Client: The target is the tail assembly chaperone protein.

Target sequence: MSALSAFLHPTVTTEEKEVIISKRFLGEDGKPVPFRIRSLTQEENSACNKAATRNIKVNGGYQEKTNQNEYISRIIVAATLEPDFASAEVCEHFGTKDPIQVPNKMLLAGEFAKLSAAILELSGFEQNLDDEAKN

Starting binder: DDEEKFTSEELIDWLYLILIAIVVRSEDFEDFVDDTPISDEDFEDLMDEIFDELMELIKLGKIKNYEEYKRYVLIILRQVLRRYRRRQ

In silico complex, binder last:
């Protein structure tokens, strides 16, 4: 088996994880229901970023500006397997036809941020974050 | 090489998400929000403020790698939180 073959055929293409983001979402047993998330590839992250980016006219010409809340919302929708933010049931409950609006309507600011951080960790950044964030 | 990863255009797309992750896991932020609630709109404004400062430091060459990025996130966070508290 060549070394190139290892890069072409990794043992896992995506990772999945359940994470408790908040005690506000309780199951019928009264226990917090986890969010089920998956890892994102670089291509998927770049697509979310690009979709949230606009050309804005500023001094001296045009400049790209990313709407960071929209970018994070797109990340959350793309990476969250349960709840499915794109489902008709979920979108209708929050009064929108756009899945990108649902995370902002469902989640408190801290929950929104924590869910995005969990997705980042699962996407390969976990070791670098833990060393600095704890202190 | 690991040191060259930070300058990749692809890594730059992750830097805002990395900022958010560092902030929400930091002791400084957790302690602050226990005393001082932050609205969703204000949180977004604070993160944008921090990110703009970080991008300027990268542009000026003062942040050259990922470890420096993480250190500056925490430094700027403390400054921004102090300013926010004074505005209350």
């Amino acid at each position: 088996m060549s070394a190139l073959s290892a890069f072409l055929h990794p043992t896992v293409t995506t990772e999945e994880k359940e994470v408790i983001i908040s005690k506000r979402f309780l199951g019928e047993d009264g226990k917090p229901v986890p969010f089920r998330i998956r890892s994102l590839t670089q291509e998927e992250n770049s697509a979310c970023n690009k979709a949230a980016t606009r050309n804005i006219k500023v001094n001296g010409g045009y400049q790209e500006k990313t709407n960071q809340n929209e970018y994070i919302s797109r990340i959350i929708v793309a990476a969250t397997l349960e709840p499915d933010f794109a489902s008709a049931e979920v979108c209708e409950h929050f009064g929108t036809k756009d899945p990108i609006q649902v995370p902002n309507k469902m989640l408190l600011a801290g929950e929104f941020a924590k869910l995005s951080a969990a997705i980042l960790e699962l996407s390969g950044f976990e070791q670098n974050l833990d060393d600095e964030a704890k202190n | 090489d690991d040191e060259e990863k930070f300058t990749s255009e692809e890594l730059i797309d992750w830097l805002y998400l990395i900022l958010i992750a560092i902030v929400v896991r930091s002791e400084d932020f957790e302690d602050f929000v226990d005393d001082t609630p932050i609205s969703d709109e204000d949180f977004e404004d604070l993160m944008d403020e921090i990110f703009d400062e970080l991008m300027e430091l990268i542009k000026l060459g003062k942040i050259k790698n990922y470890e420096e990025y993480k250190r500056y996130v925490l430094i700027i966070l403390r400054q921004v939180l102090r300013r926010y508290r004074r505005r209350q």

Consultant: All structures and outcomes here come from prediction, and none from measurement.

Client: Summarise the binding consequence of the L11N, L17Q, R25Y mutant.

Consultant: Reduced binding is predicted. Two leucines in the binder's second helix turn polar and an arginine loses its charge, but neither sequence docks convincingly, so contacts cannot explain it. The starting binder remains the parent sequence.

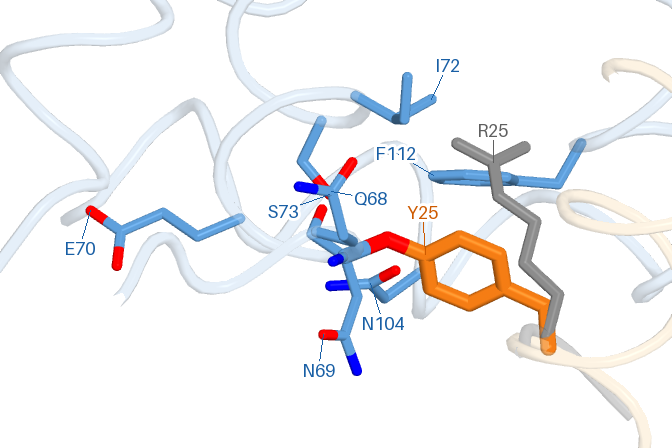
R25Y near target Asn69, Ile72 and Phe112, with the old binder overlaid on the new pose, the old side chain gray, the new orange and target residues blue. Here and below, any dashes link polar atoms that lie close in one sampled model; the discussion ignores those that don't recur across predictions.

Client: Any binding benefit from E10D, D52E and E67D?

Consultant: No predicted benefit, no harm. Each swap keeps its negative charge, and the binder's placement stays uncertain. None is kept.

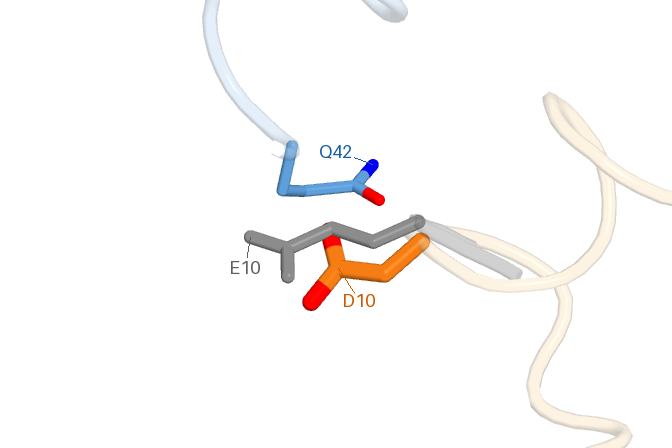
E10D with target Gln42.

Client: Is the I20M, A21I mutant a stronger binder?

Consultant: No, it's predicted to be weaker. Both second-helix positions stay hydrophobic, and without a reliable pose the cause is unclear. The parent sequence stands.

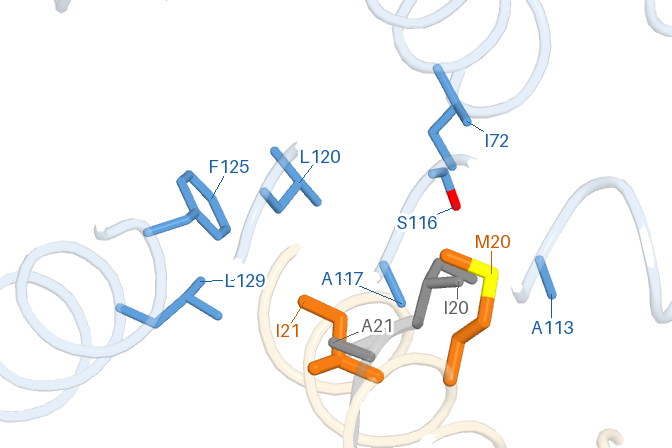
I20M and A21I with target Ile72, Ala117 and Leu120.

Client: Do E9Q, D40M and R86A disrupt association with the target?

Consultant: No, association is promoted in the prediction, and a defined pose emerges. Binder Gln9 touches target Glu64 and hydrogen-bonds to target Thr66. Met40, in the binder's fourth helix, rests against target Ala109 and Phe112, a nonpolar patch that plausibly suits it better than aspartate. Binder Ala86 makes no lasting contact. All three enter the parent sequence, sharing the credit.

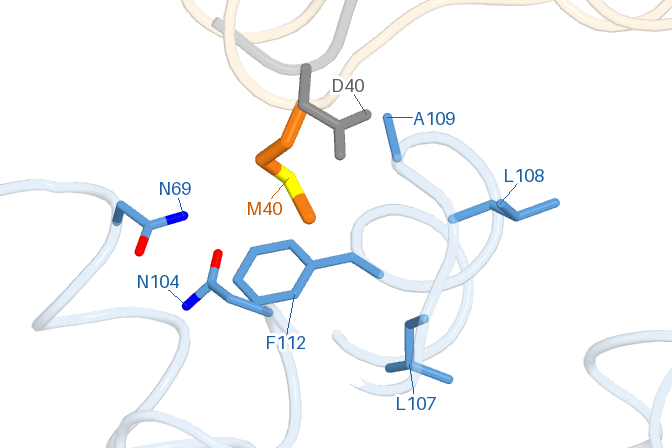
D40M with target Ala109 and Phe112.

Client: Could Q9M, R25Q and Y66H give a tighter hold?

Consultant: No, a much looser predicted hold, with no dependable pose. In the parent sequence, Arg25 forms salt bridges with target Glu121 and Glu126, which neutral glutamine cannot do. Methionine likewise cannot supply binder Gln9's hydrogen bond, and binder Tyr66 gives up its place against target Leu129 and Asp130. Any of these could matter, and all are dropped.

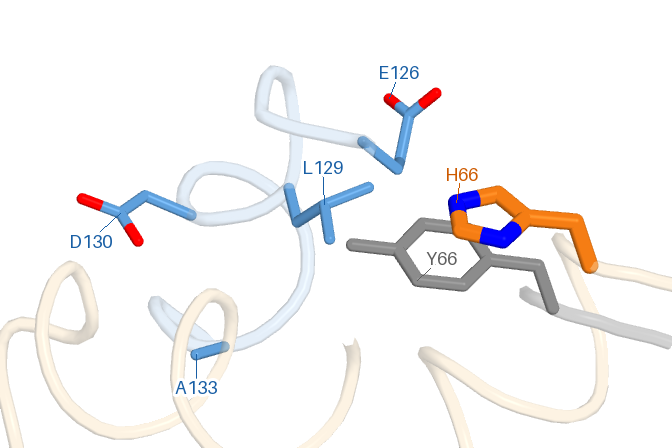
Y66H with target Leu129 and Asp130.

Client: What is the binding consequence of I18L, V33T and Y66H?

Consultant: Reduced binding, as modelled, and the docking becomes uncertain. Binder Ile18 and Tyr66 both touch target Leu129 in the parent sequence, so reshaping them together may unsettle that contact. Binder Val33 has no regular partner. The mutant is set aside.

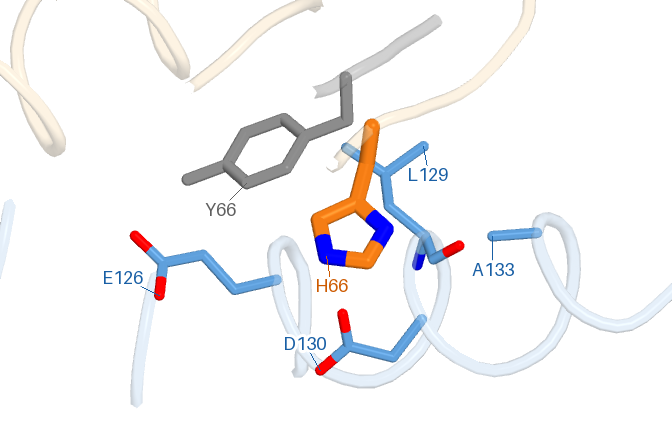
Y66H with target Glu126, Leu129 and Asp130.

Client: Any binding benefit from A21I with Y66H?

Consultant: Yes, a large predicted benefit. Binder Ala21 reaches only target Glu126, while isoleucine also reaches Leu120 and Glu121. Its neighbour Ile20 now nestles against target Ile72, Ala117 and Leu120. Binder His66 merely grazes target Glu126, and some contacts disappear, including those with target Leu129.

Better hydrophobic filling along the second helix is a likely reason, though neither mutation is tested alone. Both appear in earlier losing mutants, so context evidently matters. This becomes the parent sequence.

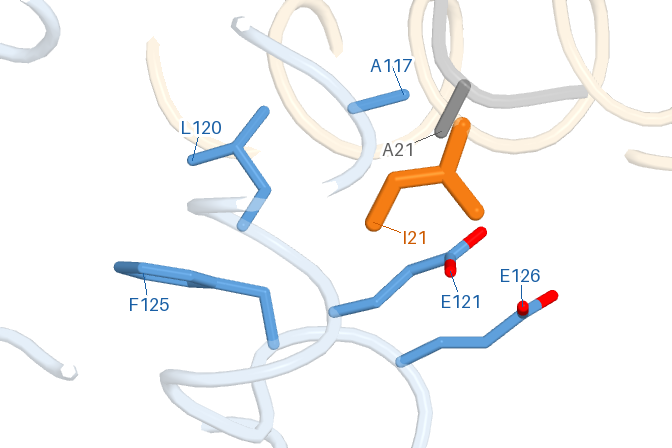
A21I with target Leu120, Glu121 and Glu126.

Client: Is the V24L, M40R, F43G mutant a stronger binder?

Consultant: No, it's predicted to be far weaker, and it has no clear pose. In the parent sequence, Val24, Met40 and Phe43 together cover target Ala109, Phe112, Ala113, Lys114 and Ala117. Adding bulk, introducing a charge and removing a ring probably spoil the fit to this mostly nonpolar surface. Nothing carries forward.

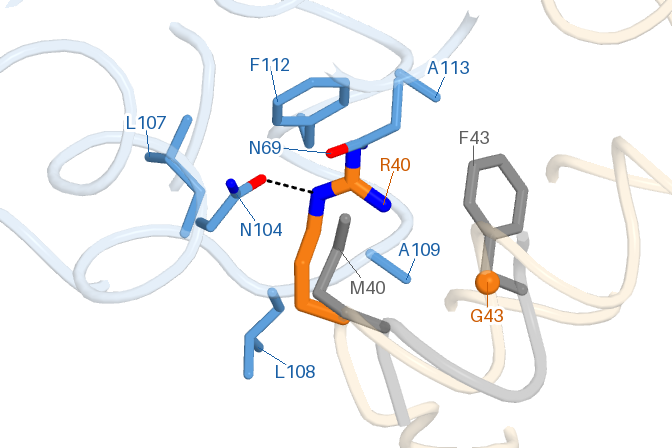
M40R and F43G with target Ala109, Phe112 and Ala113.

Client: Do V24I and H66R disrupt association?

Consultant: Yes, predicted association is badly disrupted. Yet binder Ile24 keeps valine's partners, target Ala113, Lys114 and Ala117, and binder Arg66 trades a faint touch on target Glu126 for a salt bridge with Glu132. These contacts don't explain the decline. The parent sequence stays.

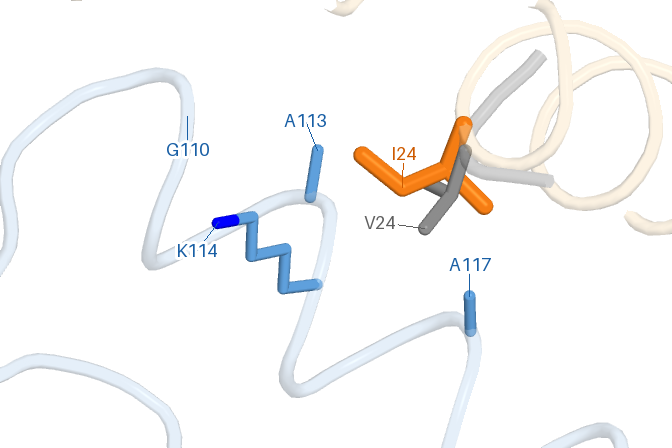
V24I with target Ala113, Lys114 and Ala117.

Client: Could F51E and R83E give a tighter hold?

Consultant: Yes, a tighter hold is expected. Binder Phe51 has no consistent partner, whereas glutamate hydrogen-bonds to target Gln68, a sensible polar match. Binder position 83 stays clear of the target, though its charge reversal could still contribute. Binder Gln9 and Ile18 gain contacts, while Asp13 loses its bond to target Gln68 and Arg25 its salt bridge to target Glu126. Both mutations join the parent sequence.

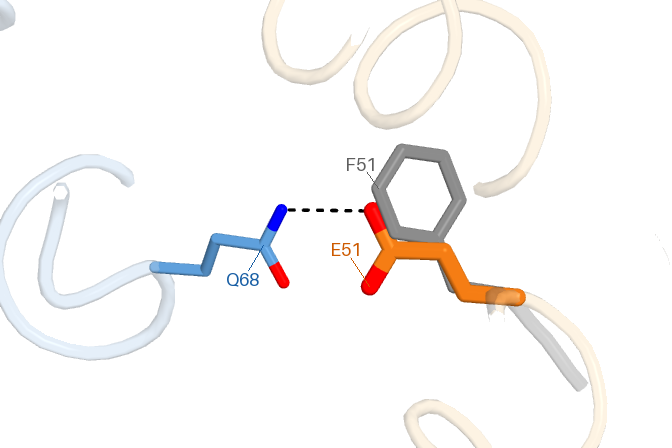
F51E with target Gln68.

Client: Summarise the binding consequence of I20S and M40T.

Consultant: Greatly reduced binding is predicted. Binder Ser20 only brushes target Leu120, where isoleucine spans Ile72, Ala117 and Leu120. Binder Thr40 loses target Phe112 and only skims Asn69, Asn104 and Ala109. Short polar side chains seem to leave both hydrophobic sites underfilled, and neither is kept.

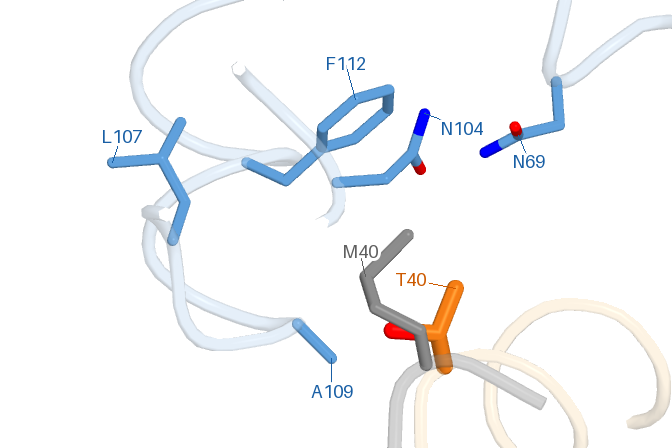
M40T with target Asn69, Ala109 and Phe112.

Client: Any binding benefit from L17Y and M40V?

Consultant: None. The pair is a serious predicted liability, leaving no trustworthy pose. Binder Leu17 normally sits among target Tyr71, Leu120 and Phe125, where tyrosine may fit poorly, and valine may lack methionine's reach toward target Phe112. The parent sequence is unchanged.

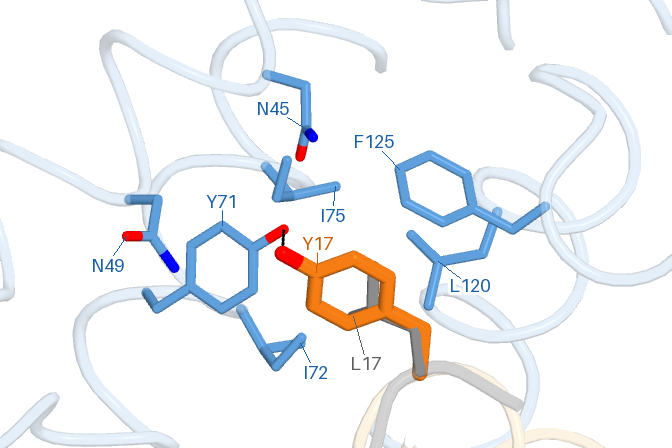
L17Y with target Tyr71, Leu120 and Phe125.

Client: Is the V24I, F43I mutant a stronger binder?

Consultant: No, it's computed to be much weaker. Binder position 24 loses target Lys114, and position 43 loses target Ala113 while keeping Ala109. Binder Gln9 and Arg25 also shed contacts. Every enlargement of Val24 so far accompanies a large decline, which suggests a tight space, though other mutations are always present. Both are discarded.

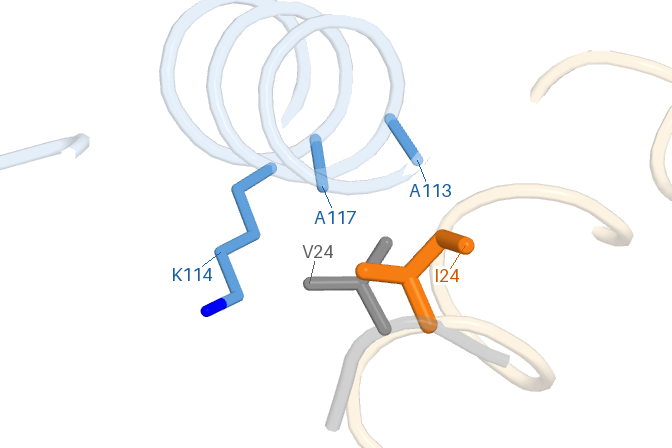
V24I with target Ala113, Lys114 and Ala117.

Client: Do Y16F and L17K disrupt association?

Consultant: Yes, in the model association is disrupted. Binder Phe16 keeps tyrosine's contacts with target Gln68 and Ile72. Binder Lys17 retains leucine's neighbours and adds a hydrogen bond to target Asn49, but placing a charge beside that hydrophobic cluster may cost more than the bond returns. Binder Ile20 also slips off target Ile72. Neither mutation is adopted.

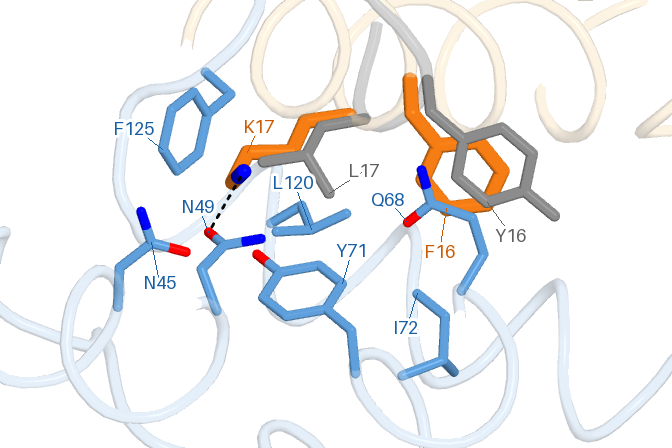
Y16F and L17K with target Asn49, Ile72, Leu120 and Phe125.

Client: Could E10K, Y16W and E51A give a tighter hold?

Consultant: No, the predicted hold stays similar. Binder position 10 exchanges a salt bridge with target Lys50 for a hydrogen bond to Asn49, and binder Trp16 keeps target Gln68 but loses Ile72. Binder Ala51 cannot bond to target Gln68, but Asp13 does so again, perhaps compensating. The parent sequence stays.

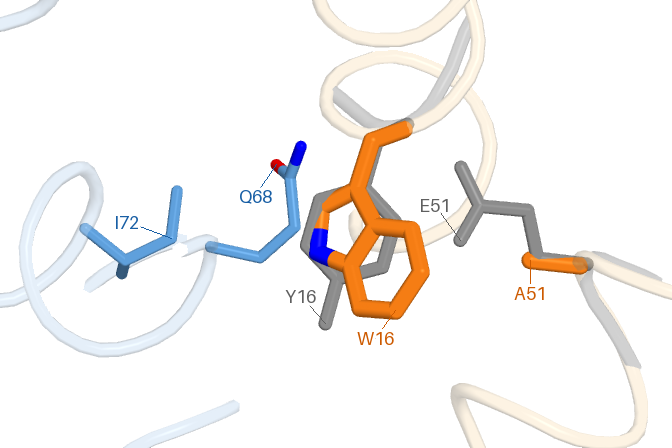
Y16W and E51A with target Gln68 and Ile72.

Client: What is the binding consequence of F43M and E44Y?

Consultant: Essentially unaltered binding is predicted. Binder Met43 keeps target Ala109 but not Ala113, and binder Tyr44 leans on target Asn69 without glutamate's hydrogen bond. Those two contacts appear dispensable here, but the mutant offers no gain and is not kept.

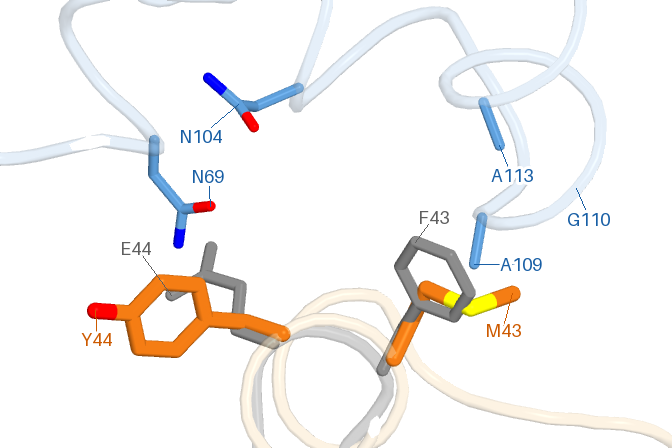
F43M and E44Y with target Asn69, Ala109 and Ala113.

Client: Any binding benefit from F43Y and E44D?

Consultant: No benefit and no harm, as modelled. Binder Tyr43 still lays a ring over target Ala109 and Ala113, and binder Asp44 still hydrogen-bonds to target Asn69. Similar chemistry preserves these contacts, and the parent sequence stands.

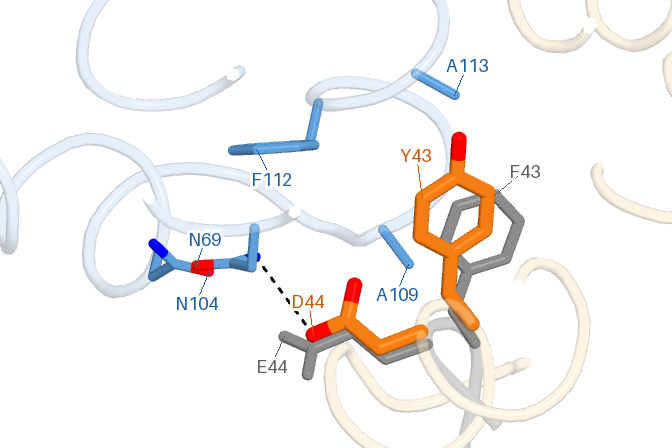
F43Y and E44D with target Asn69, Ala109 and Ala113.

Client: Is the L17V, R25Y mutant a stronger binder?

Consultant: No, it's predicted to be weaker. Binder Val17 meets the same target residues as leucine, perhaps less snugly. Binder Tyr25 hydrogen-bonds to target Glu121, but arginine's salt bridge there and its bond to the Glu126 backbone are gone. That acidic site probably prefers a positive charge. Neither mutation is retained.

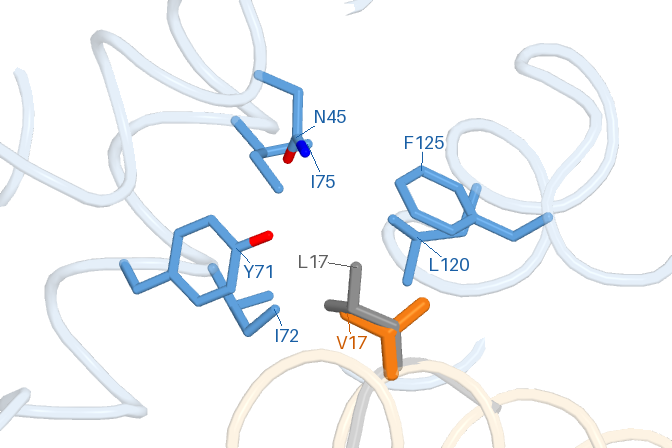
L17V with target Tyr71, Leu120 and Phe125.

Client: Which design is best overall?

Consultant: The parent sequence carrying E9Q, A21I, D40M, F51E, Y66H, R83E and R86A. It has a confidently modelled interface and is predicted to bind far better than the starting binder.

Its sequence is: DDEEKFTSQELIDWLYLILIIIVVRSEDFEDFVDDTPISMEDFEDLMDEIEDELMELIKLGKIKNHEEYKRYVLIILRQVLREYRARQ

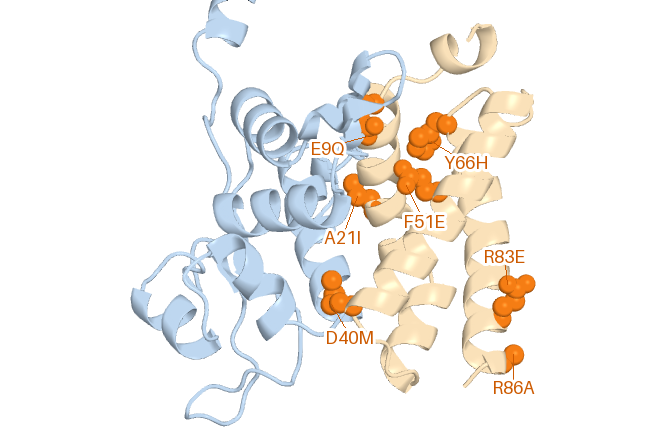
The whole final complex, with the target pale blue, the binder pale orange and side chains that differ from the start as orange spheres.

Client: What does this target want from a binder?

Consultant: The predictions favor a hydrophobic stripe along the binder's second helix. Leu17 meets target Tyr71, Leu120 and Phe125, Ile20 and Ile21 flank target Leu120, and compact Val24 fits against target Ala113 and Ala117. From the fourth helix, they favor a long nonpolar Met40 against target Ala109 and Phe112, with an aromatic residue or methionine at 43.

Around that core, they favor positive Arg25 facing target Glu121. Binder Gln9, Glu51 and His66 supply hydrogen bonds to target Thr66, Gln68 and Glu126, respectively. Binder positions 10, 16, 44 and 51 tolerate some variation.

Since mutations always come in groups, the cautions are inferences. The predictions argue against replacing binder Leu17 or Arg25, enlarging Val24, putting short or charged residues at 40, serine at 20, or glycine or isoleucine at 43, and trading hydrophobic fit for an extra polar bond.